Redesigning a minibinder against D,D-heptose 1,7-bisphosphate phosphatase

The target is D,D-heptose 1,7-bisphosphate phosphatase.

Target sequence: MKKAIFLDRDGTINVEKDYLYRIEDFVFEDGVIEGLKILKELGYIFIVVTNQSGIARGYYTEKDVEVLNLHIQEILAKEGICIEKFYYCPHHAEKGIGKYKVECNCRKPKTGMLDSGVEEFDIDREASYMVGDNISDLQAGINAGMKPILVTTGHGANHLDEAMKLNAKIYPSLYDFAMALKIKK

Starting binder sequence: QRLTREYRRAFTEVFKHALEQLEEGEMTPEEADEFLDREYDRLPRQFARELRAADAAGGRGRRRRRRRRR

This is the structural model for those sequences.
């Protein structure tokens, strides 16, 4: 079995810009590429799991999300980093339009995207982390049997008290989590 | 904003201190790990307290806002 870092996208990998879908608006959070290199050296593979309710709300399309995710992968590949897969949830039970207005199993804090990654890549849940900037990330990680990590980039500073109640470790960024994990080894 | 920068700076300084102490032989790897565990538990708690204090001081002109979901 493999150990993985499951990653939220917006506010963890990239600067949060609310319903970000255009390549020209995409900016990595500081130190993310360096942090991913550290985590790769420690033996982790990477899987992205992202709620994309902008699709459900009609603000952008699944294709827009796939194009942006490919852009991210291409940049990371030049740095020697591979995301095994980008999972996204296009649904919202209340705010969705048409086929996207559904109660699904994939929208975090539900575990559908994480479970798919575990099955597809033979992941050791207990050796793996879920890293994100929102309570839904932490709860999805816990529900999937993984270790929850809050980063205070994006929306994370709004969730400090709740994250502590969930026994999630808290770091200023993905880079800071990676550095802390490195020193423990 | 100011509190976020101070939190990140404090986190960086704690890490840097541990590395310097390891390099100088003033800490063992075990001592550095224990020091970081203590500080990485303490710093977010302090940040949360400071954020709550700042919200209380500045909340006279503010209203609660519904959080957006992604």
């Amino acid at each position: 079995m493999k150990k993985a870092i499951f990653l939220d996208r917006d506010g963890t990998i990239n600067v949060e810009k609310d319903y970000l879908y255009r390549i020209e608006d995409f900016v990595f959070e500081d130190g993310v590429i360096e942090g991913l290199k550290i985590l790769k050296e420690l033996g982790y593979i990477f899987i992205v799991v992202t709620n994309q309710s902008g699709i459900a709300r009609g603000y952008y399309t699944e294709k827009d999300v796939e194009v942006l995710n490919l852009h991210i992968q291409e940049i990371l590949a030049k740095e020697g980093i591979c995301i095994e897969k980008f999972y996204y949830c296009p649904h919202h039970a209340e705010k969705g339009i048409g086929k996207y207005k559904v109660e699904c199993n994939c929208r975090k804090p539900k575990t559908g995207m994480l479970d798919s990654g575990v099955e597809e890549f033979d992941i050791d849940r207990e050796a793996s982390y879920m890293v994100g900037d929102n309570i839904s990330d932490l709860q999805a990680g816990i529900n999937a049997g993984m270790k929850p990590i809050l980063v205070t980039t994006g929306h994370g500073a709004n969730h400090l008290d709740e994250a502590m109640k969930l026994n999630a470790k808290i770091y200023p960024s993905l880079y800071d989590f990676a550095m802390a994990l490195k020193i423990k080894k | 904003q100011r509190l976020t920068r101070e939190y990140r700076r404090a986190f960086t300084e704690v890490f840097k201190h541990a590395l310097e102490q390891l390099e100088e032989g003033e800490m063992t790897p075990e001592e550095a790990d224990e020091f970081l565990d203590r500080e990485y538990d303490r710093l977010p708690r302090q940040f949360a307290r400071e954020l709550r204090a700042a919200d209380a001081a500045g909340g006279r002109g503010r209203r609660r806002r519904r959080r957006r979901r992604r």

Every structure and binding outcome here is a computed prediction, not a measurement.

1. The R8Y, L19I variant is predicted to be a weaker binder than the reference, meaning the best design so far, here the starting one. Binder positions 8 and 19 still rest on target P172 and I183, respectively, but the binder's terminal R70 loses a salt bridge to target D8 and some contacts with target D10. The local contacts do not explain this distant loss.

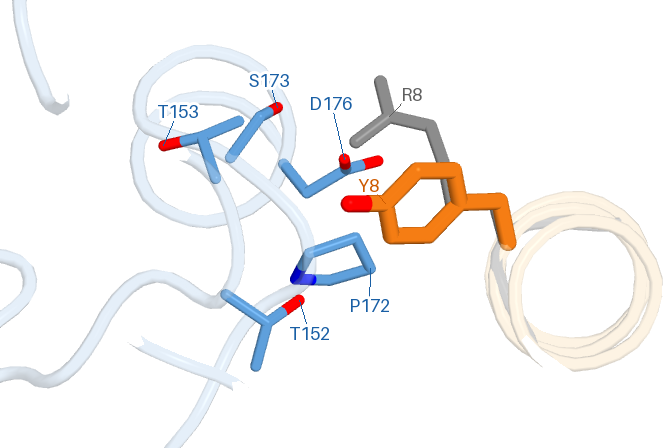
R8Y near target P172, S173 and D176, with the old side chain gray, the new one orange and target residues blue. Only one of the repeated predictions is pictured each time, with dashes for its possible hydrogen bonds; the discussion ignores those that don't recur across predictions.

2. The F47Q variant is predicted to bind less strongly than the reference. In the binder's second helix, F47 lies against target A157 and L160, whereas glutamine reaches only L160. A polar amide probably covers this hydrophobic patch less well than a ring.

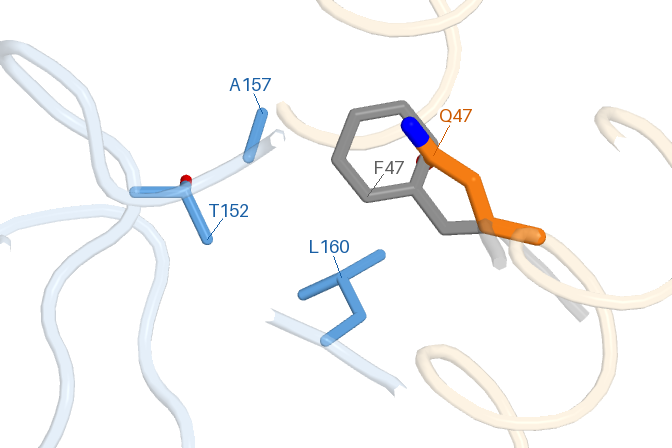
F47Q beside target T152, A157 and L160.

3. With the reference as the baseline, T4F, Y40Q and F47Y greatly raise predicted affinity. In the binder's first helix, F4 meets target T152 and P172, where threonine had no steady partner. Binder Q40 gives up target A180 but adds a hydrogen bond to target Y171, while binder Y47 keeps only target L160. Added nonpolar burial and the hydrogen bond may both help, though no replacement is isolated. All three carry forward.

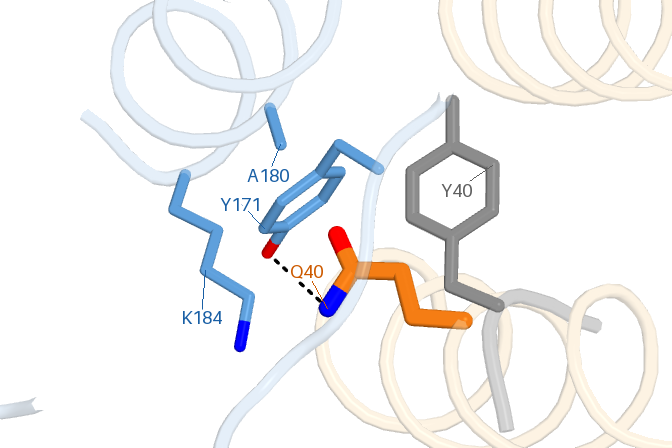
Y40Q beside target Y171, A180 and K184.

4. The Y7L, R8N, L36E variant is predicted to be a far weaker binder than the reference. It has no reliable bound arrangement, so only the old contacts can guide us. Binder Y7 covered target T152 and P172, binder R8 paired with target D30, and binder L36 lay against target I183 and K184. Losing a ring, losing a salt bridge or charging a nonpolar contact could each contribute.

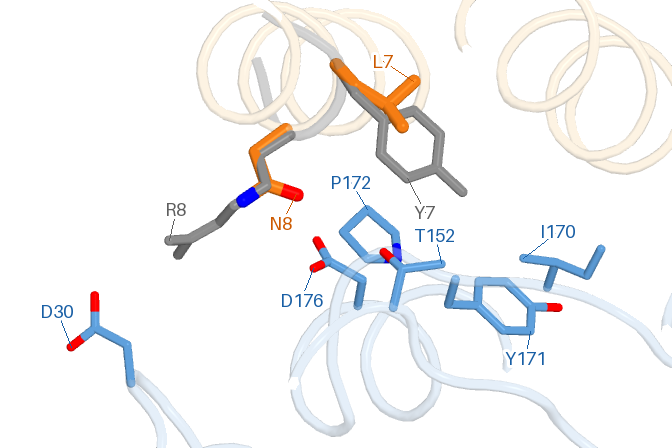
R8N and Y7L overlaid on the reference pose, near target D30, T152 and P172.

5. The Y7F, F15V, Q40L variant is expected to bind about as strongly as the reference, which stays. Binder F7 holds target T152 and P172, suggesting that the tyrosine hydroxyl is dispensable. Binder V15 keeps target M179 and I183 but loses D176 and A180, and binder L40 cannot supply the hydrogen bond to target Y171. Gains elsewhere, including a salt bridge from binder D33 to target K184, may compensate.

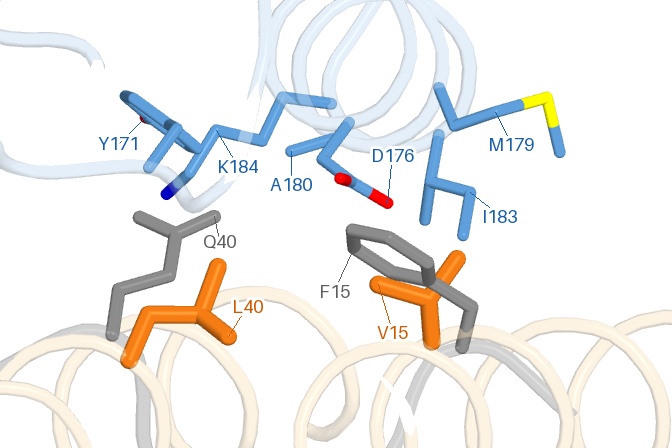
F15V and Q40L among target Y171, M179, A180 and I183.

6. Relative to the reference, Y47D and R68K sharply lower predicted affinity, and the binder cannot be placed with confidence. Binder Y47 leaned on target L160, while R68 in the binder's tail had no lasting contact. A carboxylate facing a hydrophobic patch seems the likelier problem, although this step does not separate the replacements.

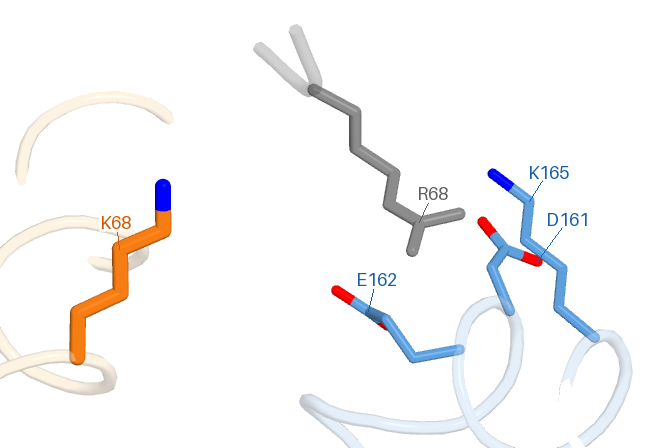
R68K overlaid on the reference pose, with target D161, E162 and K165.

7. The R8A, R45Q, A48P variant is modeled as a much weaker binder than the reference. No dependable complex emerges. Alanine cannot keep binder R8's salt bridge to target D30, and binder R45 and A48 had touched target M164 and L160, respectively. Proline, lacking a backbone amide hydrogen, may also distort the second helix.

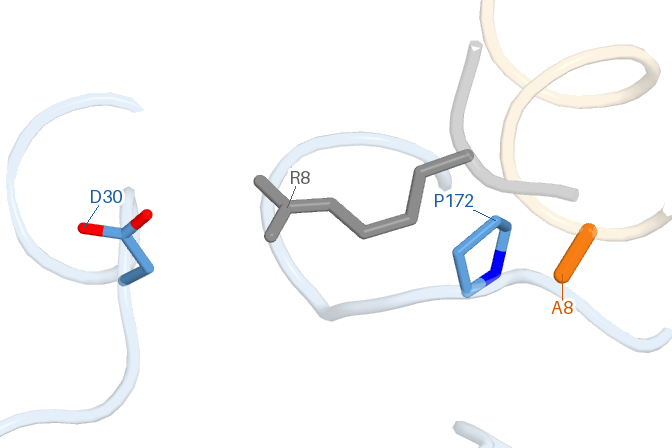
R8A superimposed on the reference pose, near target D30 and P172.

8. The Y7I variant is predicted to bind far less strongly than the reference. Binder Y7 sat on target T152 and P172, but isoleucine only grazes target L160. The binder shifts, and its F4 and R8 both leave target P172. Since phenylalanine kept the contacts in step 5, an aromatic ring here appears to anchor the first helix.

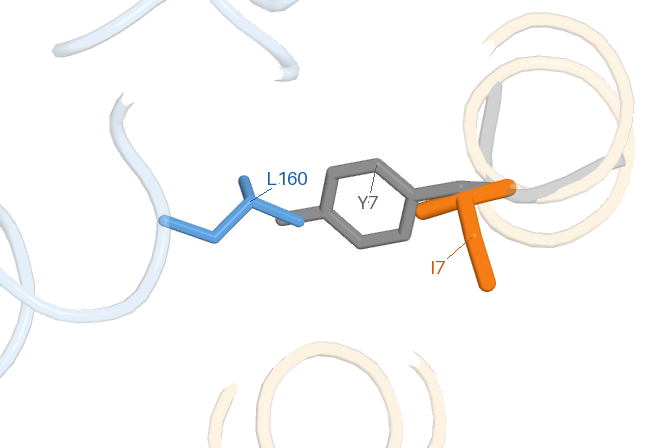
Y7I near target L160, with the old binder overlaid on the new pose.

9. Against the reference, D37Y lowers predicted affinity. Binder D37 formed a salt bridge with target K184, whereas tyrosine merely brushes target K169. Binder L36 also loses target K184, and binder D41 loses its salt bridge to target K169. These lysines seem to favor an acidic partner over a bulky, neutral ring.

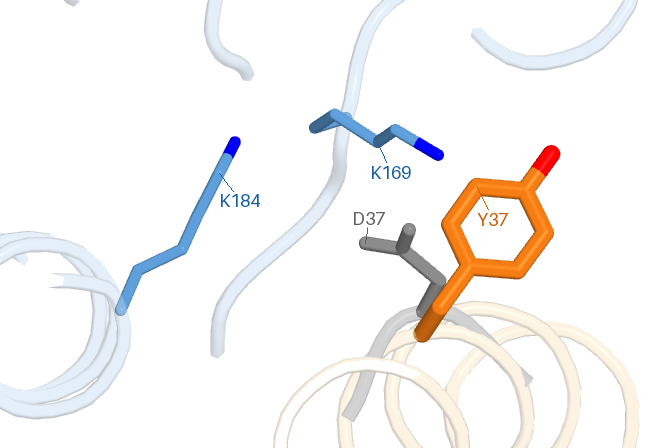
D37Y beside target K169 and K184.

10. The R52L variant is essentially no different from the reference in predicted binding, and is not kept. Binder R52's salt bridge to target D161 disappears, and leucine finds no steady partner. A salt bridge can add little overall, perhaps because pairing charges means stripping water from them.

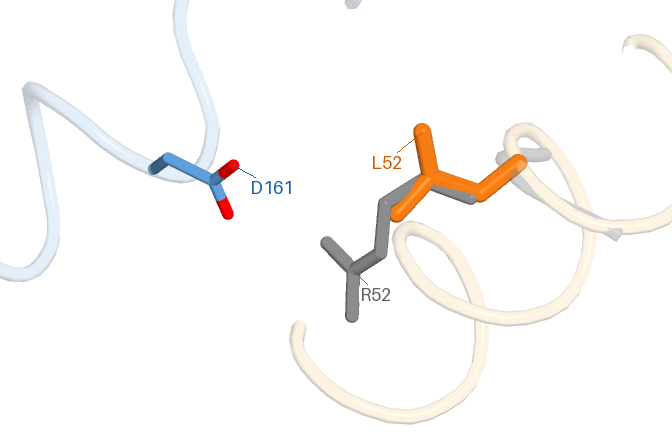
R52L beside target D161.

11. The F11M variant is predicted to bind more strongly than the reference, and takes its place. Binder position 11 keeps target P172 and trades target Y171 for D176. Binder Y7 now reaches target Y171, and binder Y47 gains target T152 and A157, though binder F4 loses target T152. Flexible methionine may let the surrounding rings settle more closely.

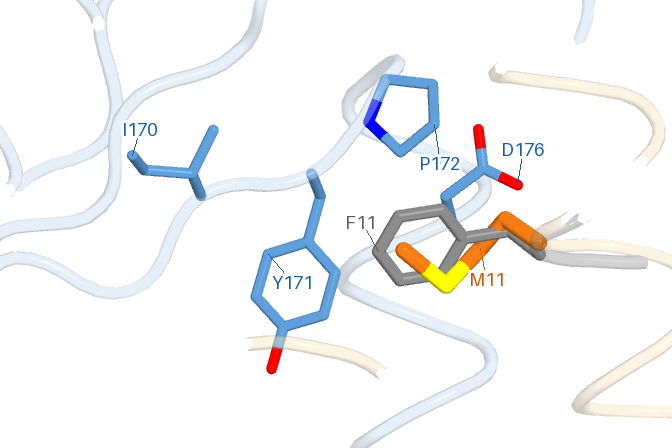
F11M among target I170, Y171, P172 and D176.

12. With the reference as the baseline, R8K and P44A raise predicted affinity, and both carry forward. Binder K8 stays on target P172 and exchanges the salt bridge to target D30 for one to target D176, plus a hydrogen bond to target S173. Binder A44 touches target I170 as proline did, while binder Q40 moves its hydrogen bond from target Y171 to the I170 backbone. The new polar contacts, a more regular helix, or both could be responsible.

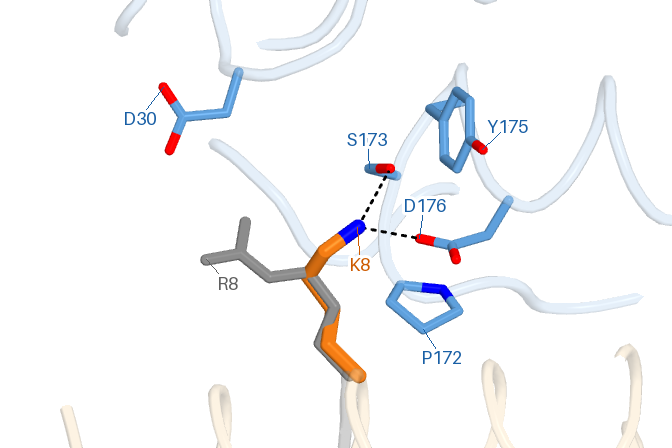
R8K among target D30, P172, S173 and D176.

13. The A44I, R67Y, R68I variant is predicted to be a weaker binder than the reference. Binder I44 touches target L160 as well as I170, binder position 67 moves from target H159 to H155, and binder position 68 loses faint contacts with target Y19 and N134. Binder M11, Q40 and R69 also lose contacts, so either crowding at the helix or a rearranged tail may be at fault.

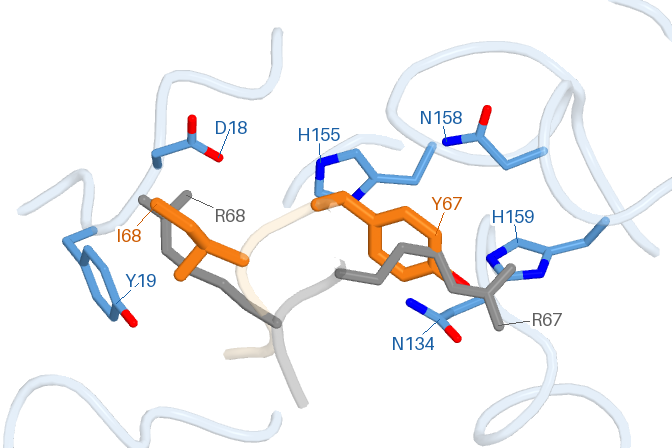
R67Y and R68I with target Y19, N134, H155 and H159.

14. The Y7A, L22Q, L36F variant is expected to bind much less strongly than the reference, and its placement is uncertain. Alanine removes the binder ring that spanned target T152, Y171 and P172, a likely cost given step 8. Binder L22 hardly reached target I183, but phenylalanine at binder position 36 might crowd target I183 and K184.

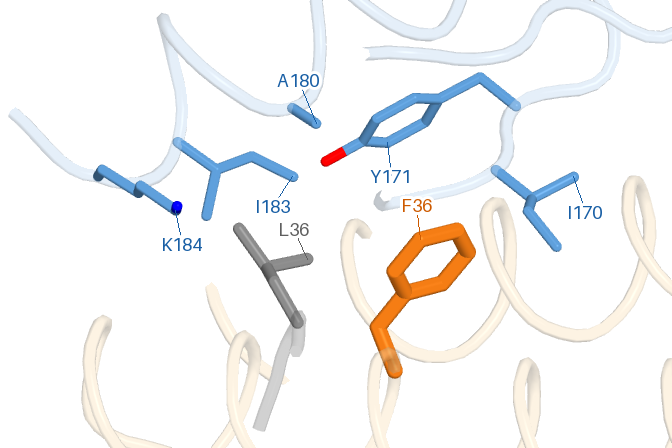
L36F near target A180, I183 and K184.

15. L19E keeps predicted affinity at about the level of the reference, which is retained. The binder's glutamate contacts target I183 just as leucine did. Its methylene groups may supply that contact while the charge stays in water.

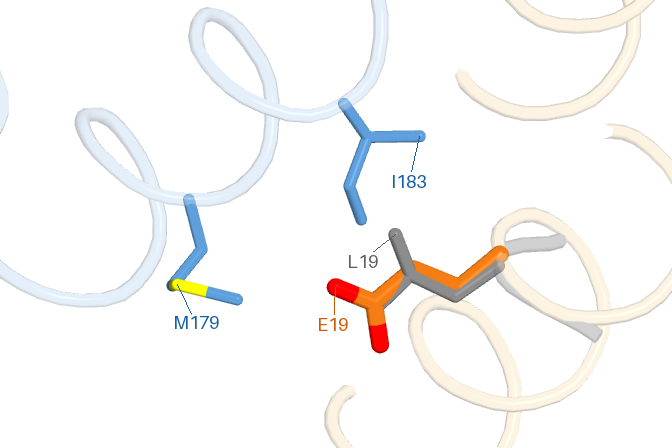
L19E beside target M179 and I183.

16. The R69A variant is about equal to the reference in predicted binding, and is set aside. Binder position 69 keeps its backbone hydrogen bond to target S53 but loses the one to target R107, and binder R70 loses one to target N51. Removing a positive charge near target R107 may offset those losses.

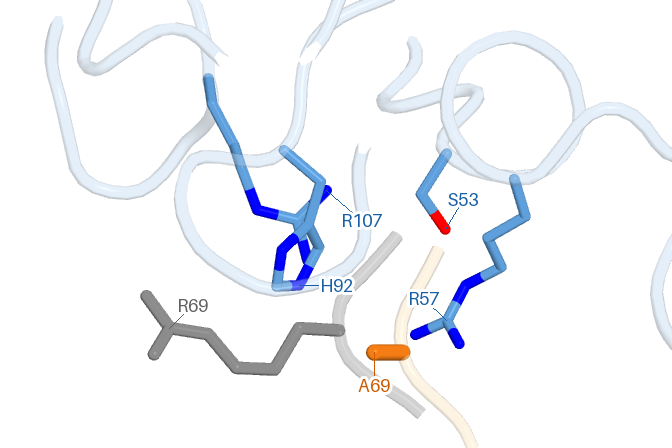
R69A among target S53, R57, H92 and R107.

17. The K8S, Y47F, A48I variant is computed to bind far less strongly than the reference, with no trustworthy bound structure. Serine cannot reproduce binder K8's salt bridge to target D176, and isoleucine may be too large where binder A48 met target L160. Binder F47 was accommodated in the starting design, making it a less likely cause.

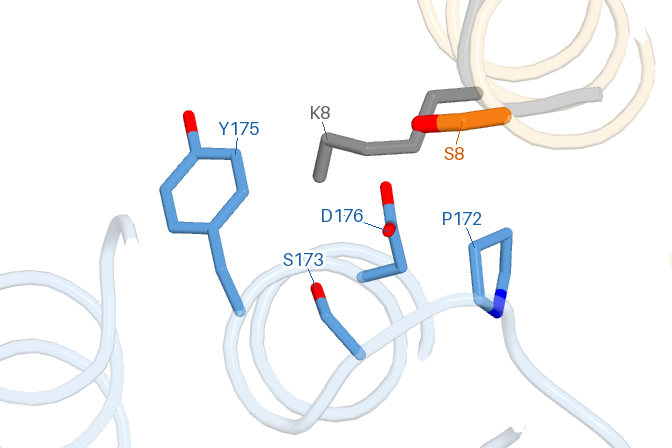
K8S near target P172, S173 and D176.

18. Compared with the reference, K8R, Q40Y and A44F greatly lower predicted affinity, leaving the binding mode unresolved. The first two restore starting residues, but may disrupt the bonds from binder K8 to target S173 and D176 and from binder Q40 to the target I170 backbone. Phenylalanine may also overfill the space between binder position 44 and target I170, although its effect is not isolated.

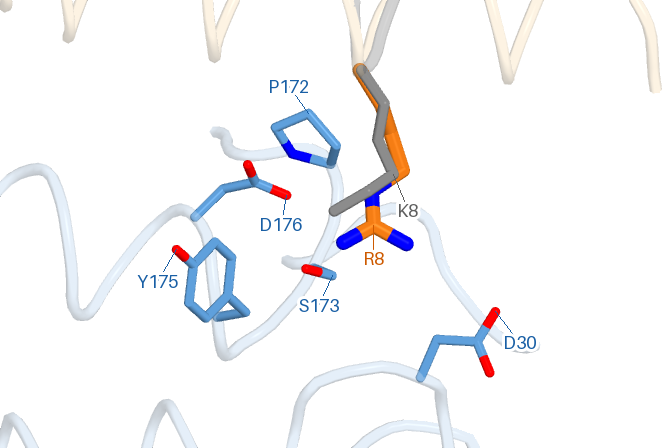
K8R overlaid on the reference pose, near target D30, S173 and D176.

The best design overall comes from step 12. It carries T4F, R8K, F11M, Y40Q, P44A and F47Y, has a confidently modeled interface, and is predicted to bind far more strongly than the starting design.

Final binder sequence: QRLFREYKRAMTEVFKHALEQLEEGEMTPEEADEFLDREQDRLARQYARELRAADAAGGRGRRRRRRRRR

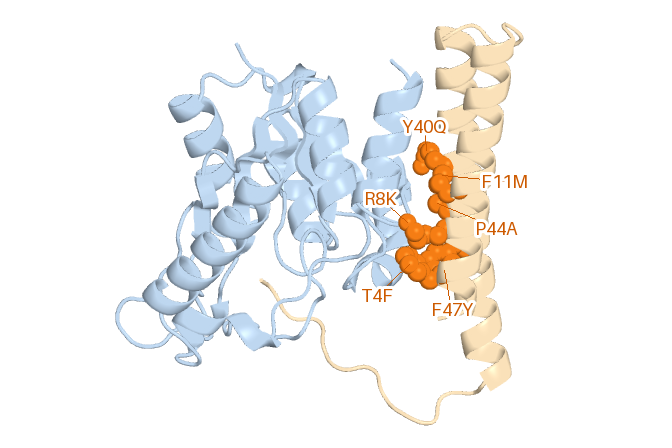
The whole final complex, with the target pale blue, the binder pale orange and side chains that differ from the start as orange spheres.

The predictions favor a first helix gathered around target P172. The clearest requirement is an aromatic ring at binder position 7, and methionine is preferred to phenylalanine at 11. Binder F4 adds nonpolar cover and binder K8 reaches target S173 and D176, though each arrives alongside other replacements.

On the binder's second helix, they favor an acid at 37 facing target K169 and K184, and a ring at 47 over target L160. Combined replacements more tentatively support leucine at binder position 36, a hydrogen-bonding glutamine at 40, and alanine at 44 and 48. The binder's terminal R70 pairs with target D8, E16 and D133, but is never replaced, so its contribution is untested. Binder positions 19, 52 and 69 tolerate the single replacements tried.

The predictions argue against removing the binder's rings at 7 and 47 or its acid at 37. With less certainty, they also disfavor neutral side chains at 8, charge or added bulk at 36, large residues at 44 and 48, and proline within the second helix.